Designing a minibinder for antitermination protein Q

The target was antitermination protein Q from Xenorhabdus, possibly a single domain of it: MRDIQQVLVRWGGWSSNLTNVGWSPIAAGFSGLLPANGDNRLTCSDEDGLIVDLCVARLQAIGQSEELEYLQQHYIRGRSKREIARDAYVSESLVRHRMQVAESFIAGCLDMLGIQLDMDVSVKKQSIRR

The starting binder was this 88-residue design: MSEEEKREERRKKLAMLLATAGRYKSDELAEIVKELLRKYYGEEAEEEIKEIEEEEKNVIPTVDIEKARKILRRLVEEAIEKLKKEEQ

Backbone model:
Amino acid sequence: MRDIQQVLVRWGGWSSNLTNVGWSPIAAGFSGLLPANGDNRLTCSDEDGLIVDLCVARLQAIGQSEELEYLQQHYIRGRSKREIARDAYVSESLVRHRMQVAESFIAGCLDMLGIQLDMDVSVKKQSIRR
Amino acid sequence: MSEEEKREERRKKLAMLLATAGRYKSDELAEIVKELLRKYYGEEAEEEIKEIEEEEKNVIPTVDIEKARKILRRLVEEAIEKLKKEEQ
Repeated sequence: MRDIQQVLVRWGGWSSNLTNVGWSPIAAGFSGLLPANGDNRLTCSDEDGLIVDLCVARLQAIGQSEELEYLQQHYIRGRSKREIARDAYVSESLVRHRMQVAESFIAGCLDMLGIQLDMDVSVKKQSIRR
Repeated sequence: MSEEEKREERRKKLAMLLATAGRYKSDELAEIVKELLRKYYGEEAEEEIKEIEEEEKNVIPTVDIEKARKILRRLVEEAIEKLKKEEQ
């Protein structure tokens, strides 16, 4: 089972490298999304990035473009969910809920594909046997 | 993993490359990947090709199209080399 938030953190880093999109290292550092120096955001291989981007883009195909925008603002641009909610004139609770539903959808898409990702060693839950 | 499961994973990766070519509007690479799907998976692939191209018709790219096309070309070339080695 993949930790979808860790997947999307890496997709966001990969995607931002391709788009020169603004990233908020201060907010990312507070959330623990970046190392302390703030210069080296987590990313993924190009193959993984394209695979995850394909699944994320499926939100648009099923009519959930607003949720896609929330994911882009948070994972690519580093905006907090509170900032996203303020700018969209909705509650933070609504943003959190919509993002959780979208994240679950993407996780399902990745699972249904049945393809191993390079990042799997970093984002799959490890068995605890001790 | 069985040989059939390995073959199926390779097909899924080619299908993903086709979807990606559609998303980034790369007609040249889309045709190359369709030829690979037809060559190695035959008539079975035609329905999947149709479905993928229909689904990617209206998706808006989230990344720089030119950079994504360069990445896609490299991945398609790697897929070709891998398939040729396995055919031999």

Nothing was measured in a lab, so every structure and every effect described here is a computational prediction.

Once E9Q was introduced in the binder's first helix, the predicted interaction with the target strengthened greatly. The glutamate had only grazed the target loop of G114, I115 and Q116. Glutamine hydrogen bonded to the backbone of G114 and Q116 and rested against I115 and Q116. Its amide can donate hydrogen bonds to backbone carbonyls, which a charged glutamate cannot, and that likely explains the gain. This variant became the working design.

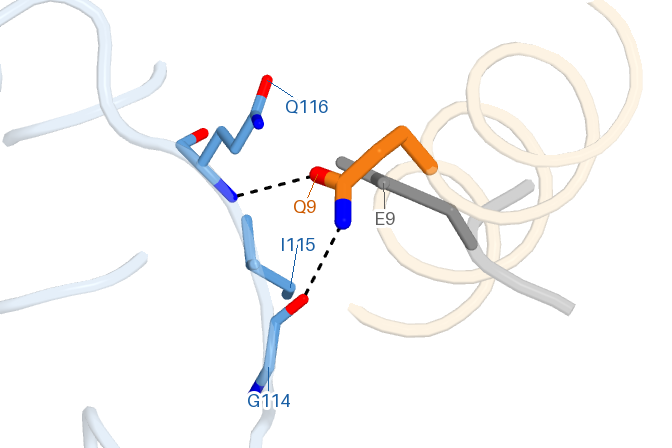
E9Q is shown with the old side chain in gray, the new one in orange, and target residues G114, I115 and Q116 in blue. Here and below, any dashes link polar atoms that lie close in one sampled model; the discussion ignores those that don't recur across predictions.

The next round tried D64N, in a binder loop, and modelled binding dropped. The aspartate had brushed the target's L18 and T19, while asparagine formed a backbone-to-backbone hydrogen bond with L18. That added bond does not explain the decline, and the mutation was set aside.

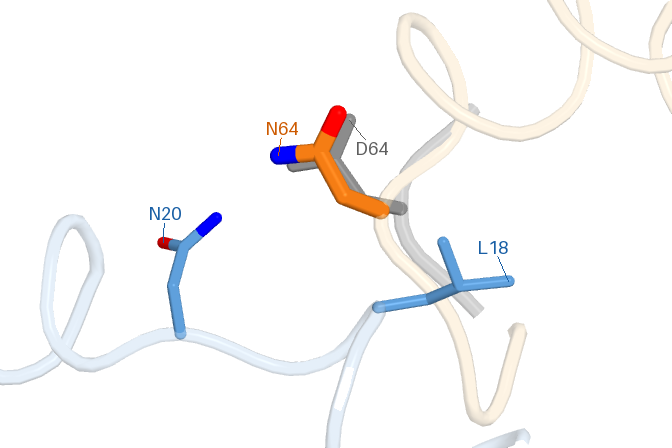
D64N is shown beside target residues L18 and N20.

Per the model, V59I probably enhanced recognition of the target. Valine at this loop position had scarcely reached the target's A57 and Q60, whereas isoleucine settled against A57 and R58. The extra carbon seems to have closed a gap to the target helix. V59I joined E9Q in the working design.

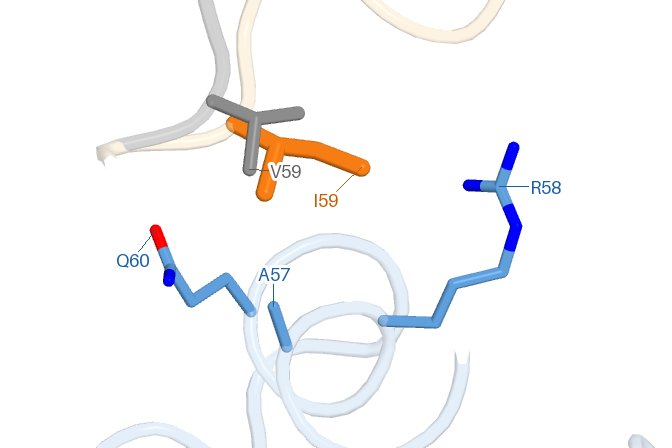
V59I is shown with target residues A57, R58 and Q60.

With L75N in the binder's fourth helix, the predicted interaction weakened sharply. Leucine had lain against the target's E47, but asparagine only skimmed D46, E47 and L50, and the binder's M1 lost its contact with target Q116. Even glutamate has a nonpolar stem, which leucine probably covered better than a polar amide could. Leucine stayed.

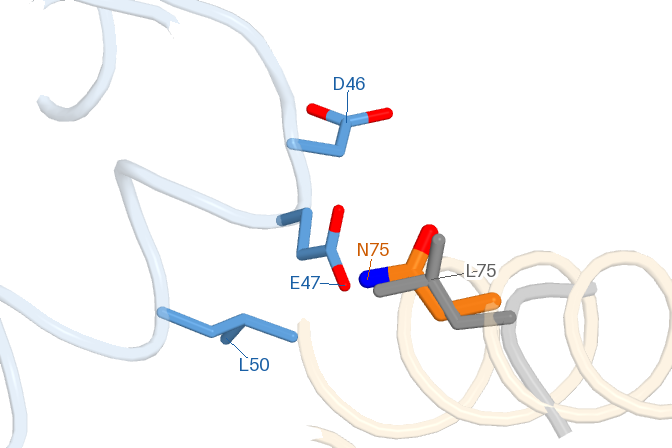
L75N is shown near target residues D46, E47 and L50.

K13Q was tried in the first helix, and computed binding fell steeply. Lysine had formed a salt bridge with the target's E47, leaned on E47 and I115, and hydrogen bonded to the Q116 backbone. Glutamine held no lasting contact, and the binder's Q9 lost part of its grip too. A few new contacts elsewhere apparently could not make up for this, so lysine was kept.

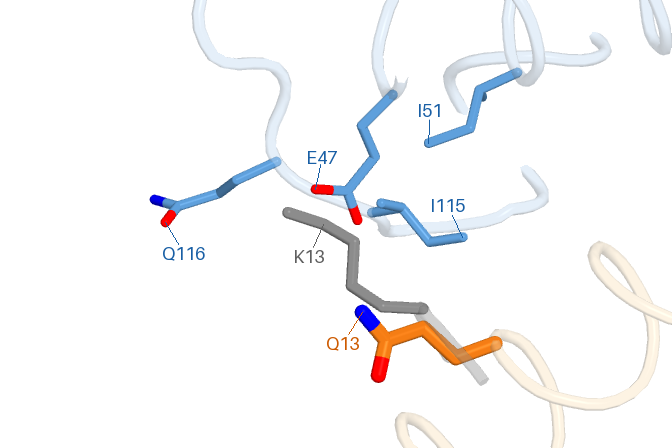
K13Q is shown among target residues E47, I51, I115 and Q116.

According to the model, I71Y in the fourth helix probably impaired recognition severely. Isoleucine had nestled among the target's L18, D46 and L50. The tyrosine variant could not be placed reliably, so its contacts are unknown. The ring may simply have been too large for the space, and it was not carried forward.

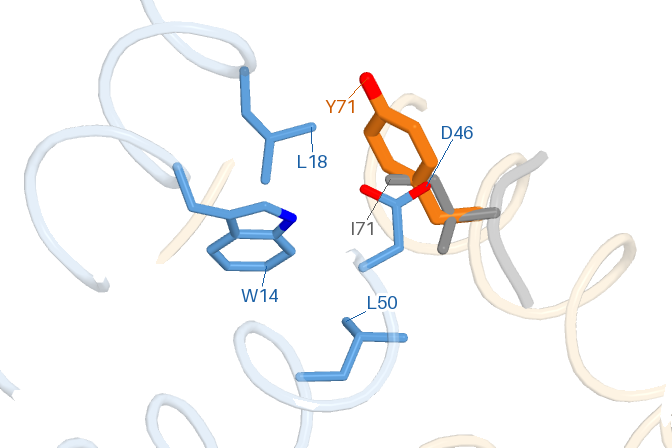
I71Y is shown with target residues W14, L18, D46 and L50.

Once K13V was introduced, the predicted interaction became much weaker. Valine kept none of the lysine's steady contacts with target E47, I115 and Q116, and the binder's Q9 lost its hydrogen bonds to the target loop. As with glutamine, the loss of a long, positive side chain seemed to unsettle a neighbor as well. The working design was unchanged.

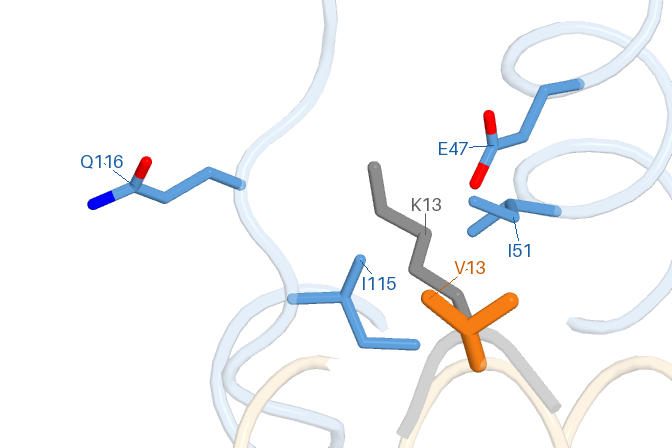
K13V is shown alongside target residues E47, I51, I115 and Q116.

Another round tried M16R in the first helix, and modelled binding dropped heavily. Methionine had fitted against a hydrophobic patch made of the target's I51, L54 and L113. Arginine touched I115 instead, and the binder's Q9 lost contacts with target G114 and I115. The patch probably could not accommodate a charge. Despite new contacts from the binder's R23 and Y24, the mutation was rejected.

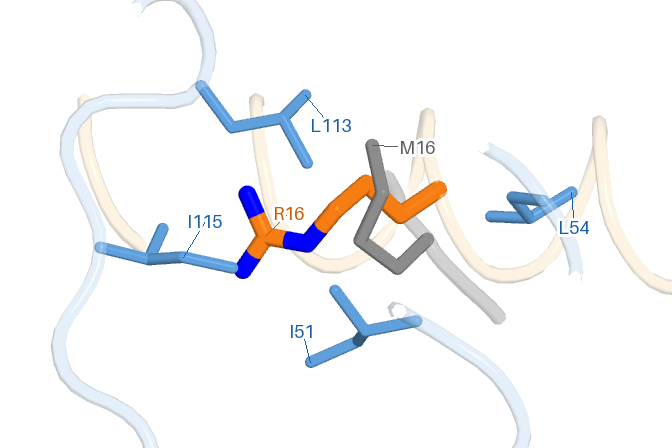
M16R is shown with target residues I51, L54, L113 and I115.

Per the model, D64G probably impaired recognition. Where aspartate had lightly touched target L18 and T19, glycine only grazed T19, although the binder's M16 picked up target I115. Both asparagine and glycine removed a negative charge from this loop, so the charge may matter in a way the contacts do not reveal. Aspartate remained.

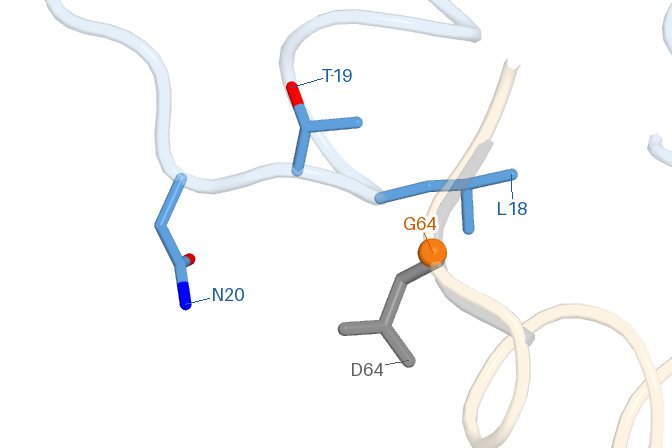
D64G is shown near target residues L18, T19 and N20.

With K12R in the first helix, the predicted interaction weakened. Lysine had hydrogen bonded to the backbone of the target's L113 and G114. Arginine still lay against G114 and I115 but kept only the bond to G114, and the binder's K13 and M16 also lost contacts. With the charge unchanged, the broader tip of arginine was the likely problem. Lysine was retained.

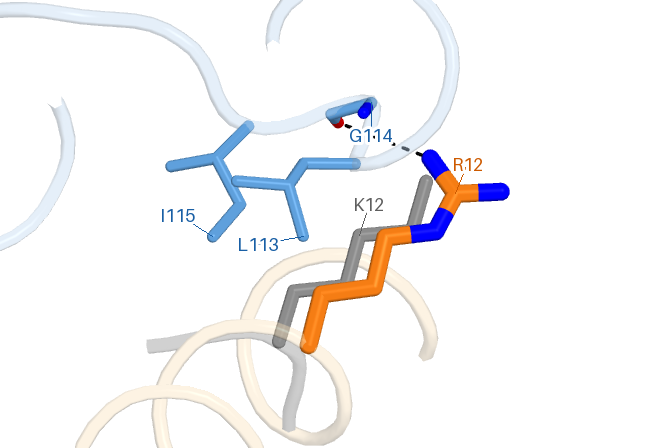
K12R is shown beside target residues L113, G114 and I115.

Q9L was tried next, and computed binding fell far below that of the working design. Leucine has no side-chain group for hydrogen bonding, and it found no stable contact where glutamine had held target G114, I115 and Q116. The binder's K12 also lost its bonds to the target backbone, suggesting that these neighbors hold the loop together. Glutamine stayed.

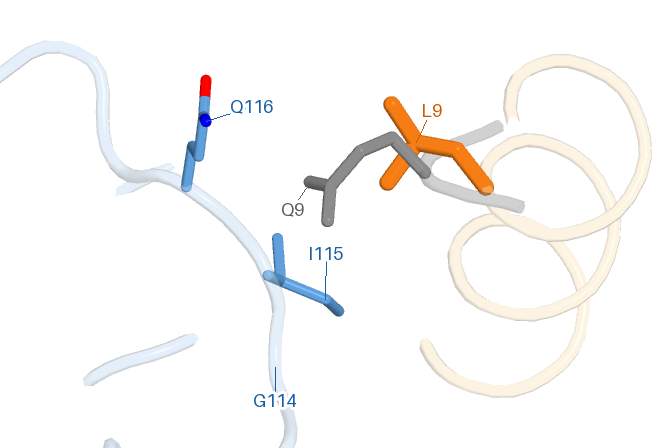
Q9L is shown with target residues G114, I115 and Q116.

The model indicated that A19M, in the first helix, probably impaired recognition. Alanine and methionine both touched the target's L54, so the longer side chain reached no new partner. Meanwhile, binder M16 gained target I115 and binder K13 lost its bond to target Q116. The added bulk may have nudged the helix, and alanine was kept.

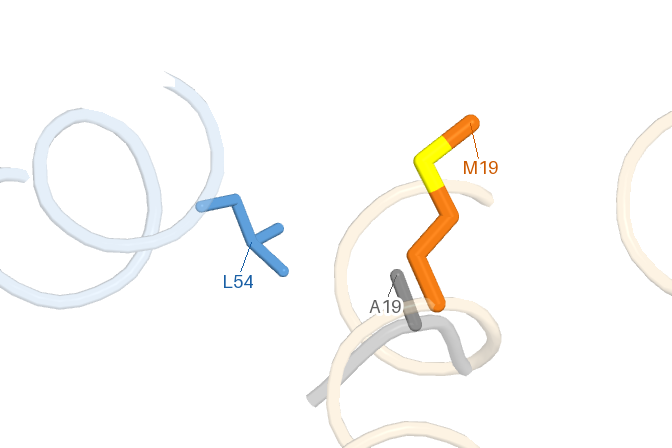
A19M is shown next to target residue L54.

Once Q9F was introduced, the predicted interaction weakened greatly. Phenylalanine still lay against the target's I115 and Q116, but glutamine's hydrogen bonds were gone, as was the bond from binder K12 to target G114. Taken with glutamate and leucine, this suggests that the position depends on donating hydrogen bonds more than on filling space. The mutation was discarded.

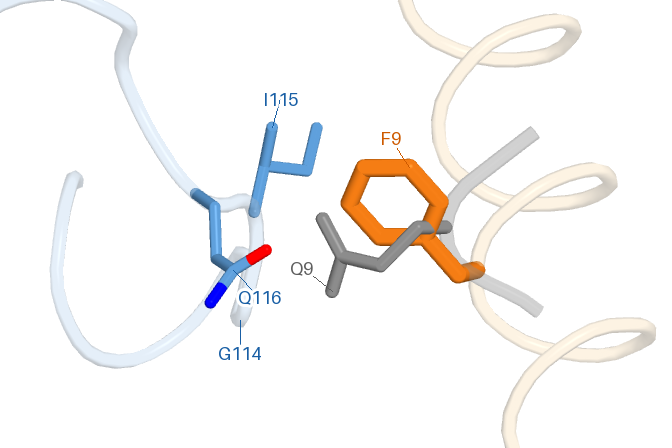
Q9F is shown alongside target residues G114, I115 and Q116.

The following round tried I71G, and modelled binding dropped sharply. With no side chain, the position lost target L18 and hardly reached D46 and L50. Contacts shifted elsewhere too, with the binder's Q9 no longer resting on the target loop. Since tyrosine had also fared badly, the site appears to suit a medium-sized hydrophobic residue. Isoleucine remained.

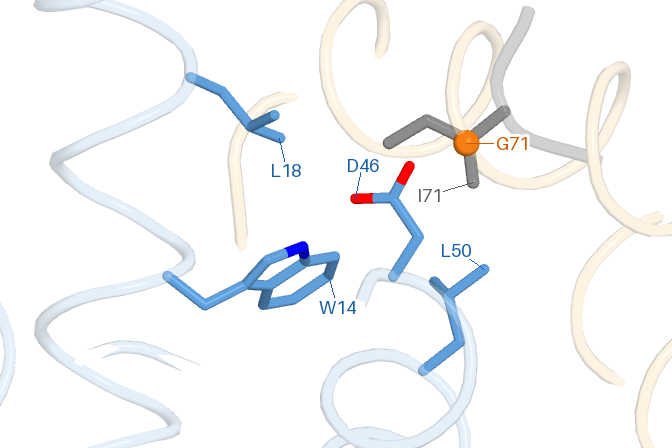
I71G is shown among target residues W14, L18, D46 and L50.

Per the model, K13F probably did major harm to recognition. Phenylalanine preserved contact with the target's E47 and I115 but lost the salt bridge and the bond to the Q116 backbone. The binder's E78 also ended up near target E47, pairing like charges. All three neutral replacements had done much worse than lysine, pointing to its positive charge as the likely requirement. Lysine stayed again.

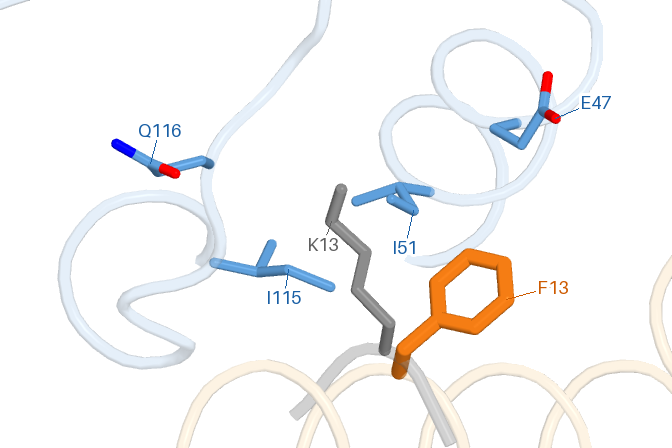
K13F is shown with target residues E47, I51, I115 and Q116.

With E55Q in the binder's third helix, the predicted interaction persisted essentially unaltered. Glutamate had made a salt bridge with the target's R58, which glutamine only brushed. That ion pair apparently contributed little, perhaps because water competes for such charges. The working design kept its glutamate.

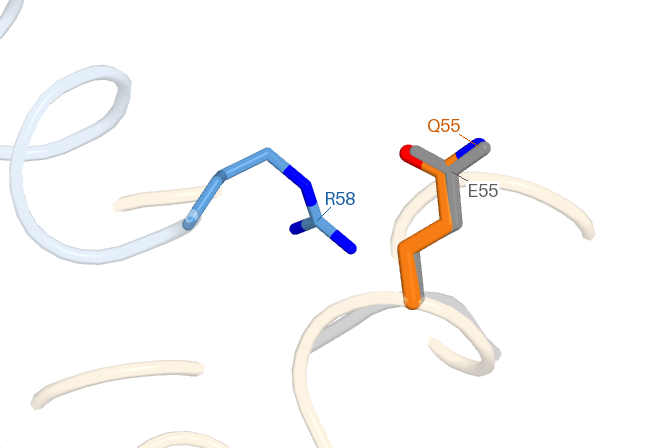
E55Q is shown beside target residue R58.

I60A was tried in a binder loop, and computed binding rose. Both residues used their backbone to hydrogen bond with the target's Q60, so that contact did not need the large side chain. With alanine in place, the binder's neighboring I59 also reached target A61, possibly because the loop could sit closer. I60A was added to the working design.

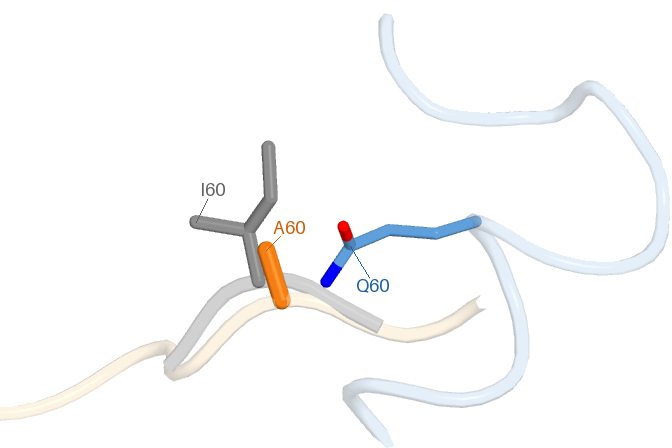
I60A is shown next to target residue Q60.

According to the model, V63I probably left recognition about the same. Valine in this binder loop had touched the target's L18, and isoleucine extended to W14 and T19 as well. The contacts do not explain why the wider footprint brought no benefit, and valine was kept.

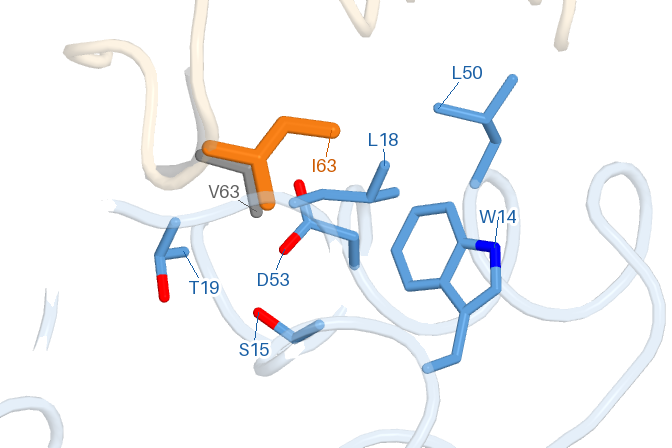
V63I is shown with nearby target residues, including W14, L18 and T19.

The best design overall combined E9Q+V59I+I60A and was predicted to bind far better than the start: MSEEEKREQRRKKLAMLLATAGRYKSDELAEIVKELLRKYYGEEAEEEIKEIEEEEKNIAPTVDIEKARKILRRLVEEAIEKLKKEEQ

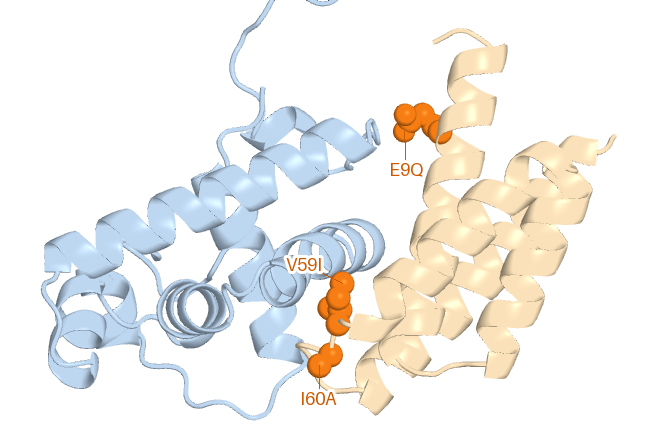
The whole final complex is shown with the target in pale blue, the binder in pale orange, and the side chains that differ from the start as orange spheres.

Against this target, the predictions favor a first helix that meets the backbone of target residues L113 to Q116 with hydrogen bond donors, specifically glutamine at binder position 9 and lysine at 12. They also favor lysine at 13 to pair with target E47, methionine at 16 to cover the hydrophobic patch of target I51, L54 and L113, and a small alanine at 19. In the binder's fourth helix, isoleucine at 71 and leucine at 75 supply medium-sized nonpolar surfaces. The loop before that helix did best with isoleucine at 59, alanine at 60 and aspartate at 64, while positions 55 and 63 each tolerated a conservative swap.

The predictions weigh most heavily against removing the binder's charge at 13, placing an acidic or hydrophobic residue at 9, putting a charged residue at 16 or a polar one at 75, and making 71 much larger or smaller. Extra bulk at 12 or 19 also carried a clear, though lesser, predicted cost.